# Variants of a minibinder against Lreu_0534

The target was the UPF0297 protein Lreu_0534 from Limosilactobacillus reuteri: MATNDKTMFFDFGQERQEDIKQTLKTVYESLEEKGYNPINQIVGYLLSGDPAYIPRLNDARNLIRQHERDEIIEELVRSYLKNNGETK

The starting design was an 87-residue minibinder: SNSPAAQARLQRRYARMINSFEILLPGIIKKMKNPADVKQMIDIIQKLANHFRSMGVSESIVKRLEAIKKLAEEKYKEAEAAVAAAQ

Co-folded model of the target and the binder:
Amino acid sequence: MATNDKTMFFDFGQERQEDIKQTLKTVYESLEEKGYNPINQIVGYLLSGDPAYIPRLNDARNLIRQHERDEIIEELVRSYLKNNGETK
Amino acid sequence: SNSPAAQARLQRRYARMINSFEILLPGIIKKMKNPADVKQMIDIIQKLANHFRSMGVSESIVKRLEAIKKLAEEKYKEAEAAVAAAQ
């Protein structure tokens, strides 16, 4: 057969990381718009798995559910350590 | 599932989750200023600890989560004192 599956070459982890970051930005903004503390609600969702922490506004509930909670948590840790763990 | 393998997977999943939040939550809690927000965080952590116990998560993991709750309780006292001092 003439070609390998070229689409596999473009499935970078960077795109997944950027998708998660964009999702969290939309979720954060939607929570602010609803008057919640966004950090508390996101933490509540990630720890419990209860989607009720996240509003439906701007499709935020559906967007955050497109990623495994473990993937979101890993990205948060990676970003935190990259920004804060580089010195001592 | 009640199988030993399923229980082992459960414990590992929750251990990884707690490892991550031990990295993230202390800094988040330290930066909080509004006592109501800190109290909400305490309530979230308490509900999670109760849920972990109901799921059969080991007490060693639950105690790590409760240690984070204690950090939030200390922060709550500080935040309340700061508000009172500003009045």

The site was mostly helical, with a hydrophobic surface including target Val43, Leu47, Ile73, Val77 and Tyr80. Binder helix 1 covered this surface and reached target Arg69 and Asp70, while helix 2 met a polar patch at target Asn37, Asn40 and Gln41.

All structures and outcomes were computed, not measured. Each variant was made from and compared with the best design so far, and its swaps were kept only where stated.

## The hydrophobic surface and its borders

Predicted binding after swapping isoleucine 23 to leucine and isoleucine 44 to methionine was greatly reduced. Binder Ile23 had packed against target Val77, Tyr80 and Leu81, and Ile44 against target Asn40 and Tyr53. The variant could not be placed reliably, leaving its contacts unknown.

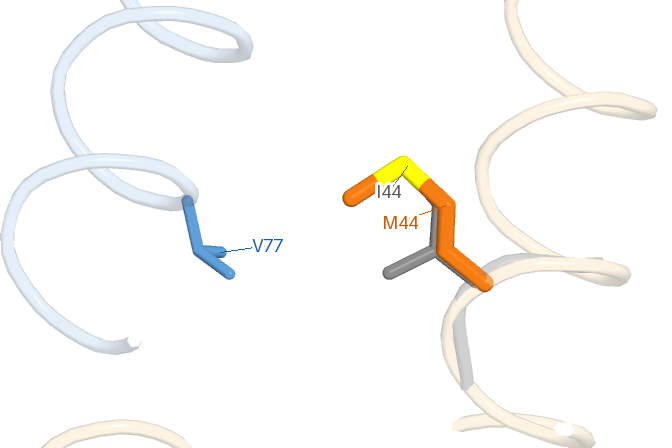
Isoleucine 44 to methionine is shown with target Val77, the old binder overlaid on the new pose (old side chain gray, new orange, target blue). Here and below, any dashes link polar atoms that lie close in one sampled model; a bond that most other predictions lack is treated as absent in the text.

Binding-wise, the variant with methionine 17 to arginine and serine 20 to leucine was probably impaired in the model. Position 17 traded packing against target Leu47 for a salt bridge to Asp70, near the like-charged Arg69. Binder Leu20 covered target Ile73, Glu74 and Val77, where serine had made little contact.

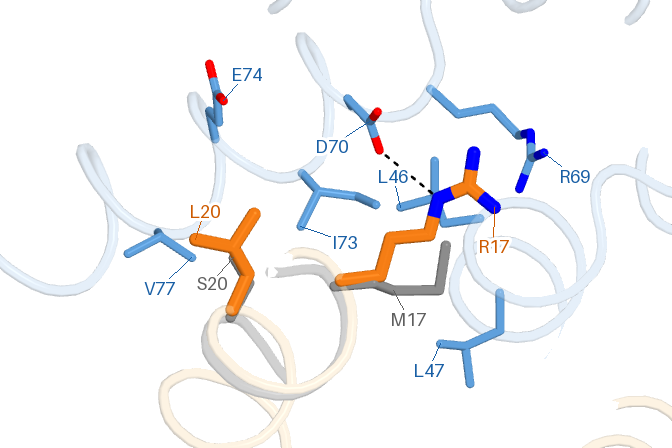
Methionine 17 to arginine and serine 20 to leucine appear with target Leu47, Arg69, Asp70 and Ile73.

The predicted affinity conferred by arginine 13 to histidine, methionine 17 to valine and glutamine 40 to threonine fell far below that of the best design so far. Binder Val17 reached target Leu47 and Ile73, but position 13 lost its salt bridge to target Asp70, which binder Arg16 took up. Position 40 lost its hydrogen bonds to target Asn40 and Gln41, perhaps because threonine was too short.

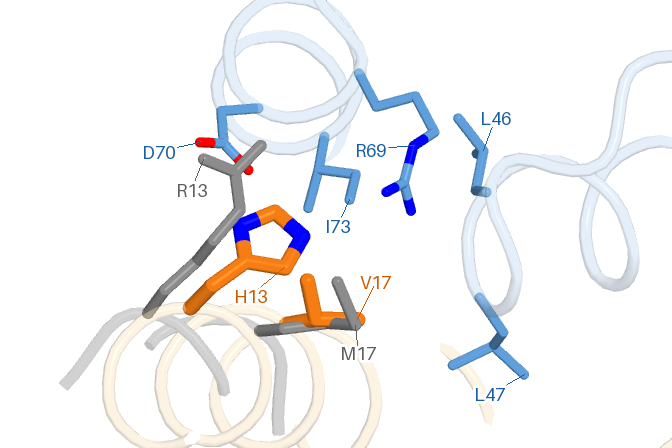
Methionine 17 to valine and arginine 13 to histidine appear with target Leu47, Arg69 and Asp70.

Modelled binding after leucine 24 to phenylalanine and glutamine 40 to phenylalanine dropped sharply. No dependable pose emerged. The rings may have been too bulky where binder Leu24 had met target Leu76, Val77 and Tyr80, or where Gln40 had bonded to the polar patch.

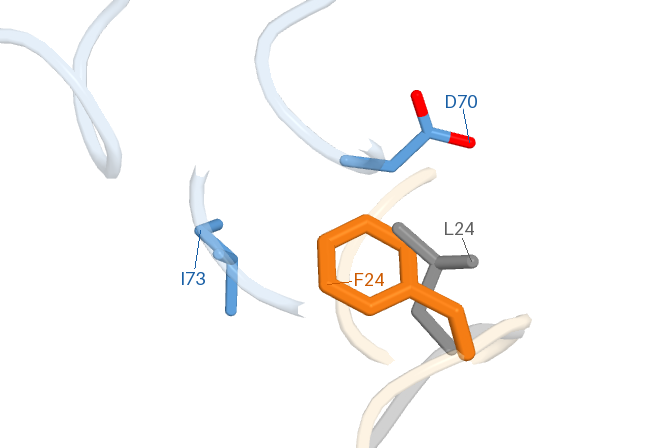
Leucine 24 to phenylalanine appears with target Asp70 and Ile73, the old binder overlaid on the new pose.

The variant with arginine 13 to histidine and aspartate 37 to glutamine was about unchanged in predicted binding. Binder Gln37 preserved the hydrogen bonds to target Asn37 and Asn40. Binder His13 only grazed target Asp70, suggesting that its former salt bridge was dispensable.

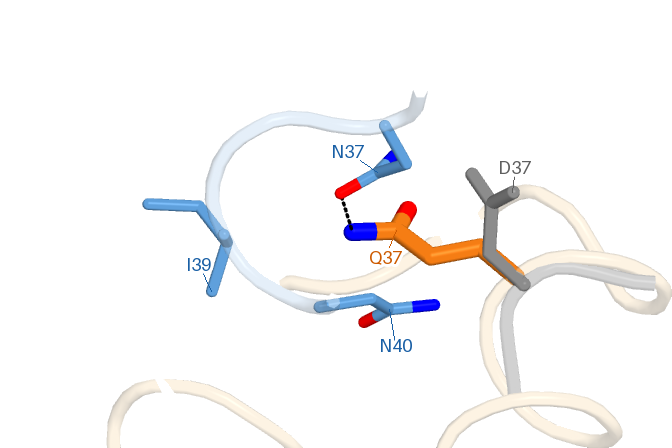
Aspartate 37 to glutamine appears with target Asn37, Ile39 and Asn40.

The computed affinity conferred by methionine 17 to arginine and histidine 51 to glutamine exceeded that of the best design so far, and both swaps were kept. Binder Arg17 again left target Leu47 to pair with Asp70, while position 51, previously without steady contact, brushed target Ser48. The salt bridge may have helped, though arginine's earlier showing suggested that the accompanying swap mattered.

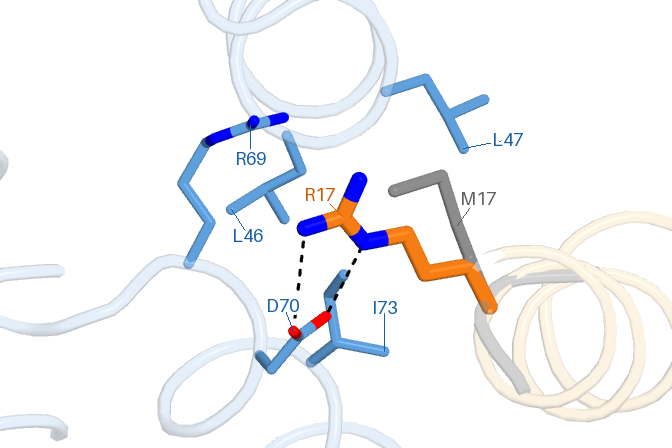
Methionine 17 to arginine appears with target Leu47, Arg69 and Asp70.

## The Tyr80 region and the polar patch

Predicted binding after isoleucine 23 to proline and alanine 79 to valine was much reduced. Position 23 lost its hold on target Val77, Tyr80 and Leu81, and binder Phe21, Leu24 and Ile28 also shed contacts, consistent with proline disturbing the helix. Binder position 79 stayed outside the interface.

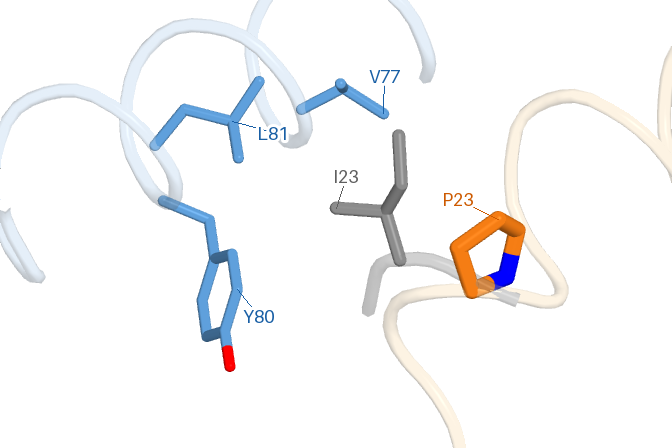
Isoleucine 23 to proline appears with target Val77, Tyr80 and Leu81.

Binding-wise, the variant with aspartate 37 to leucine and glutamine 51 to threonine was predicted to be severely impaired. Its placement was uncertain. Leucine could not reproduce the aspartate side chain's hydrogen bond to target Asn37, while binder Gln51 had only skimmed target Ser48.

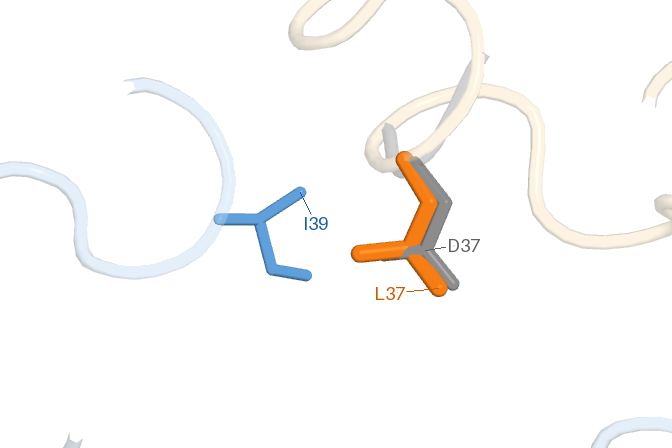
Aspartate 37 to leucine appears with target Ile39, the old binder overlaid on the new pose.

The expected affinity with isoleucine 23 to leucine and methionine 41 to tyrosine trailed far behind the best design so far. Both positions kept their partners, and binder Tyr41 added a hydrogen bond to target Asn40. However, binder Phe21 and Leu25 lost target Val43, possibly because the larger ring shifted the packing.

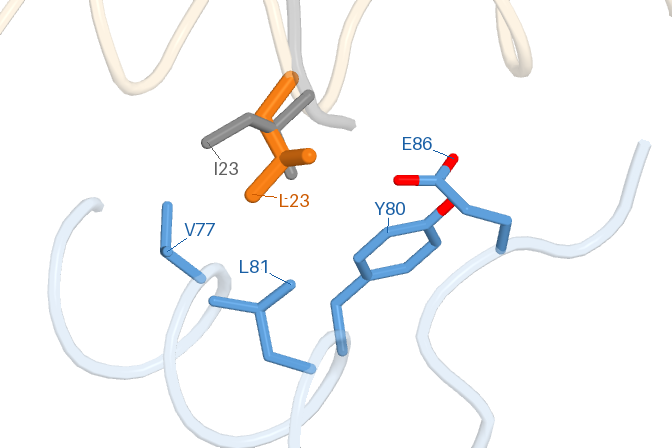
Isoleucine 23 to leucine appears with target Val77, Tyr80 and Leu81.

Modelled binding after alanine 36 to aspartate and glutamine 40 to glutamate improved slightly, and both swaps were carried forward. Binder Glu40 kept the hydrogen bond to target Asn40 but lost that to Gln41, and position 36 still made no stable contact. Binder Gln51 settled against target Ser48, but the contacts offered no clear explanation.

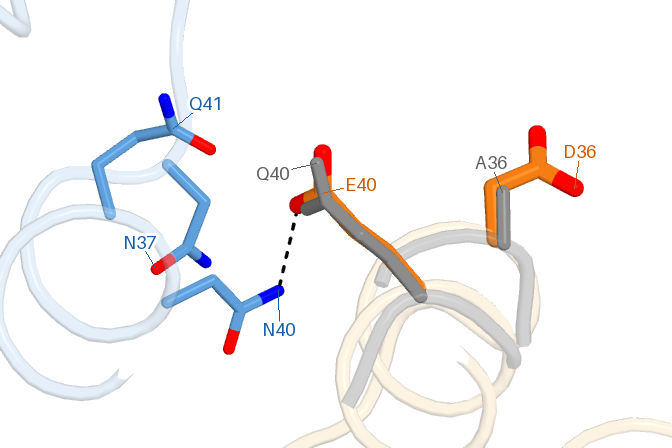
Glutamine 40 to glutamate and alanine 36 to aspartate appear with target Asn37, Asn40 and Gln41.

## The surface around Leu47 and Ile73

The variant with serine 20 to tryptophan and isoleucine 44 to asparagine was strongly impaired in predicted binding. Binder Trp20 spread across target Asp70, Ile73, Glu74 and Val77, and position 44 exchanged its packing for contact with target Leu47 and a hydrogen bond to Tyr53. Helix 1 lost contacts with target Val43 and Ile39, perhaps displaced by the tryptophan.

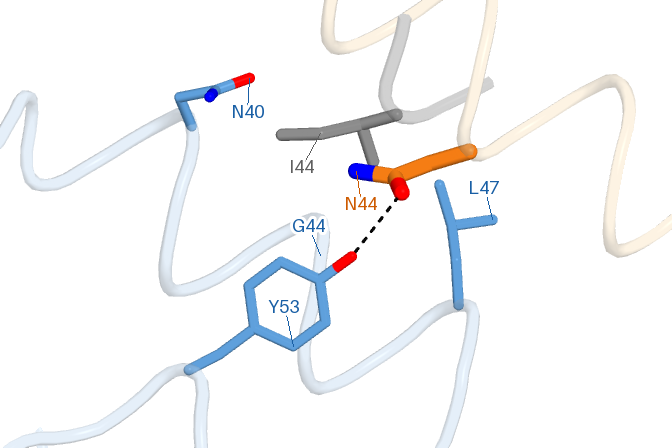
Isoleucine 44 to asparagine appears with target Asn40, Leu47 and Tyr53.

The computed affinity conferred by leucine 24 to isoleucine, aspartate 37 to tyrosine and methionine 41 to tyrosine was far lower. The original residues had engaged the target around Val77, Asn37 and Val43, respectively. Without a trustworthy pose, the cause remained unresolved.

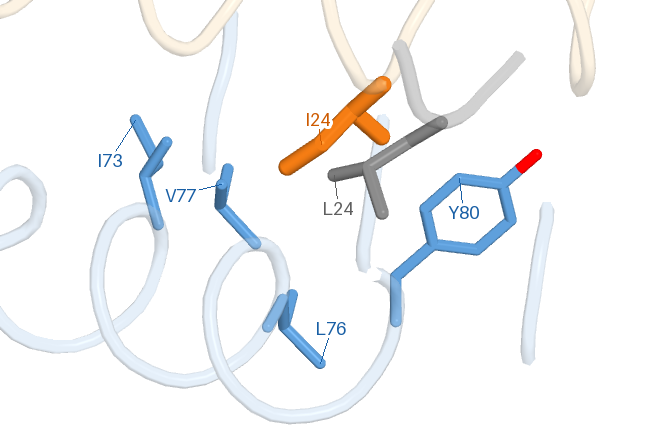
Leucine 24 to isoleucine appears with target Leu76, Val77 and Tyr80.

Predicted binding after serine 20 to leucine, glutamate 40 to glutamine and leucine 48 to alanine improved, and all three swaps were kept. Binder Leu20 packed against target Ile73 and Val77, which serine had scarcely reached, and Gln40 regained its hydrogen bond to target Gln41. Binder Ala48 retained target Leu47 but lost Ser48. Leucine suited that nonpolar spot, although its earlier result suggested that any benefit depended on context.

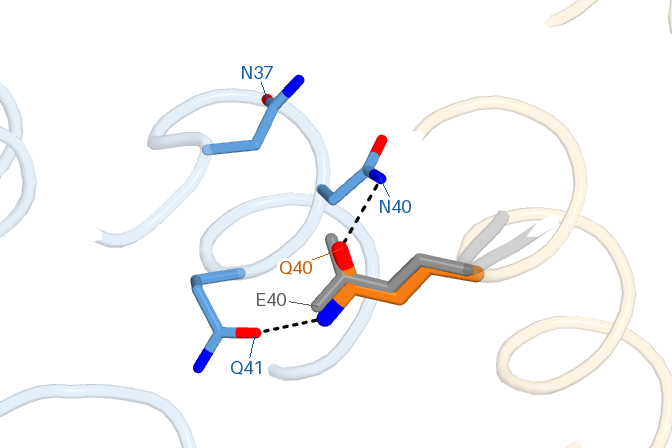
Glutamate 40 to glutamine appears with target Asn37, Asn40 and Gln41.

## The periphery and the helix 2 contacts

Binding-wise, the variant with glutamine 46 to glutamate, alanine 79 to valine and alanine 82 to glutamate was essentially unchanged in the model. None of these positions steadily touched the target before or after.

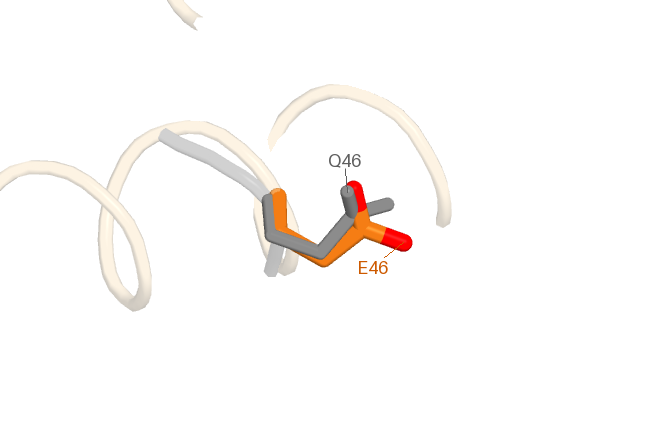
Glutamine 46 to glutamate appears with no target residue close enough to draw.

The predicted affinity conferred by isoleucine 23 to threonine, aspartate 37 to serine and isoleucine 45 to tryptophan trailed that of the best design so far. Binder Thr23 lost target Tyr80, and Ser37 kept its hydrogen bonds but no longer packed against target Asn37. Closer contact between binder Trp45 and target Leu47 apparently did not compensate.

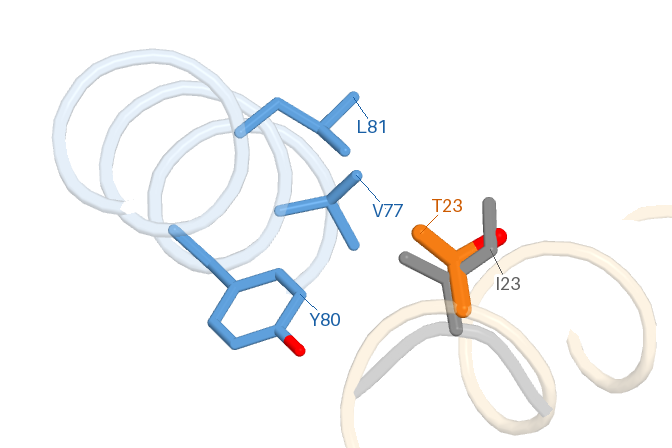
Isoleucine 23 to threonine appears with target Val77, Tyr80 and Leu81.

Modelled binding after glycine 27 to leucine, aspartate 37 to alanine and glutamine 40 to glutamate was about the same. Binder Leu27 rested on target Tyr80, and binder Lys30 and Lys31 reached the target's C-terminus. These gains may have offset the lost hydrogen bonds to target Asn37 and Gln41 and the reduced packing of binder Ile23.

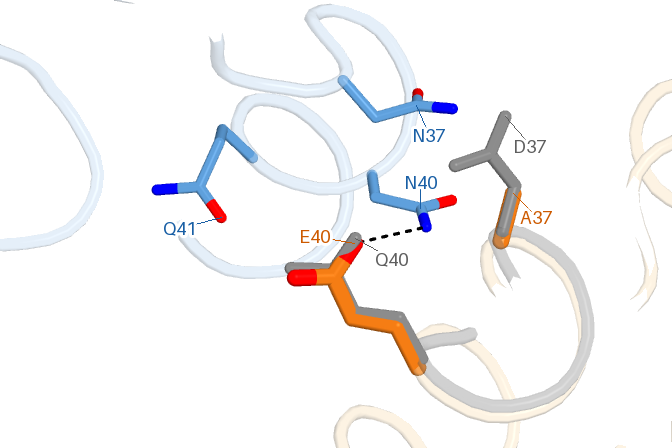
Glutamine 40 to glutamate and aspartate 37 to alanine appear with target Asn37, Asn40 and Gln41.

The variant with methionine 32 to leucine, glutamine 40 to leucine and isoleucine 44 to asparagine was roughly unchanged in predicted binding. Position 32 remained marginal and position 40 lost its hydrogen bonds. Binder Asn44 may have compensated by bonding to target Tyr53 and the Asn40 backbone.

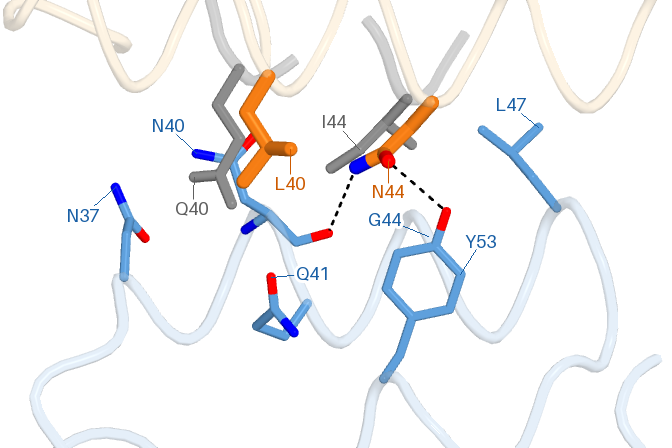
Isoleucine 44 to asparagine and glutamine 40 to leucine appear with target Asn40, Gln41 and Tyr53.

## The whole interface

The best design overall differed from the start at Arg17, Leu20, Asp36, Ala48 and Gln51, and was predicted to bind far better: SNSPAAQARLQRRYARRINLFEILLPGIIKKMKNPDDVKQMIDIIQKAANQFRSMGVSESIVKRLEAIKKLAEEKYKEAEAAVAAAQ

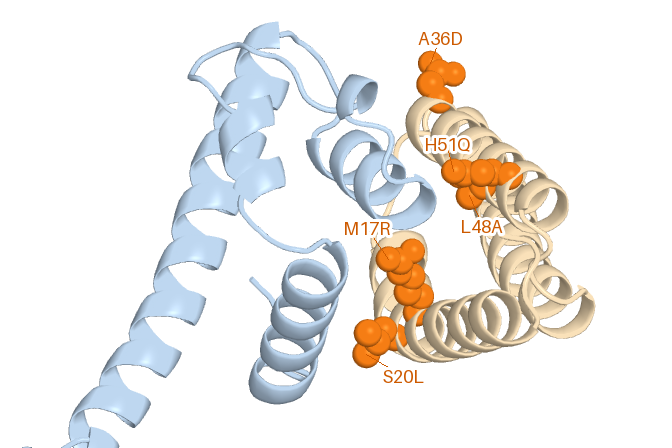
The final complex shows the target in pale blue, the binder in pale orange and side chains differing from the start as orange spheres.

The predictions favored a hydrophobic face on binder helix 1: Leu20, Ile23 and Leu24 against the target helix bearing Ile73 to Leu81, and the unvaried Phe21, Leu25 and Ile28 against that bearing Ile39 to Leu47. At the edges, they favored binder Arg17 beside target Asp70 together with binder Gln51 beside target Ser48. On helix 2, Met41 and Ile44 supplied packing, while Asp37 and Gln40 offered hydrogen bonds to the polar patch that were replaceable in some combinations.

The predictions disfavored every variant that replaced binder Ile23 or Leu24, as well as those with aromatic rings at 20, 37, 40 or 41, or leucine at 37. Because no swap was tested alone, these preferences applied most firmly to the combinations tried.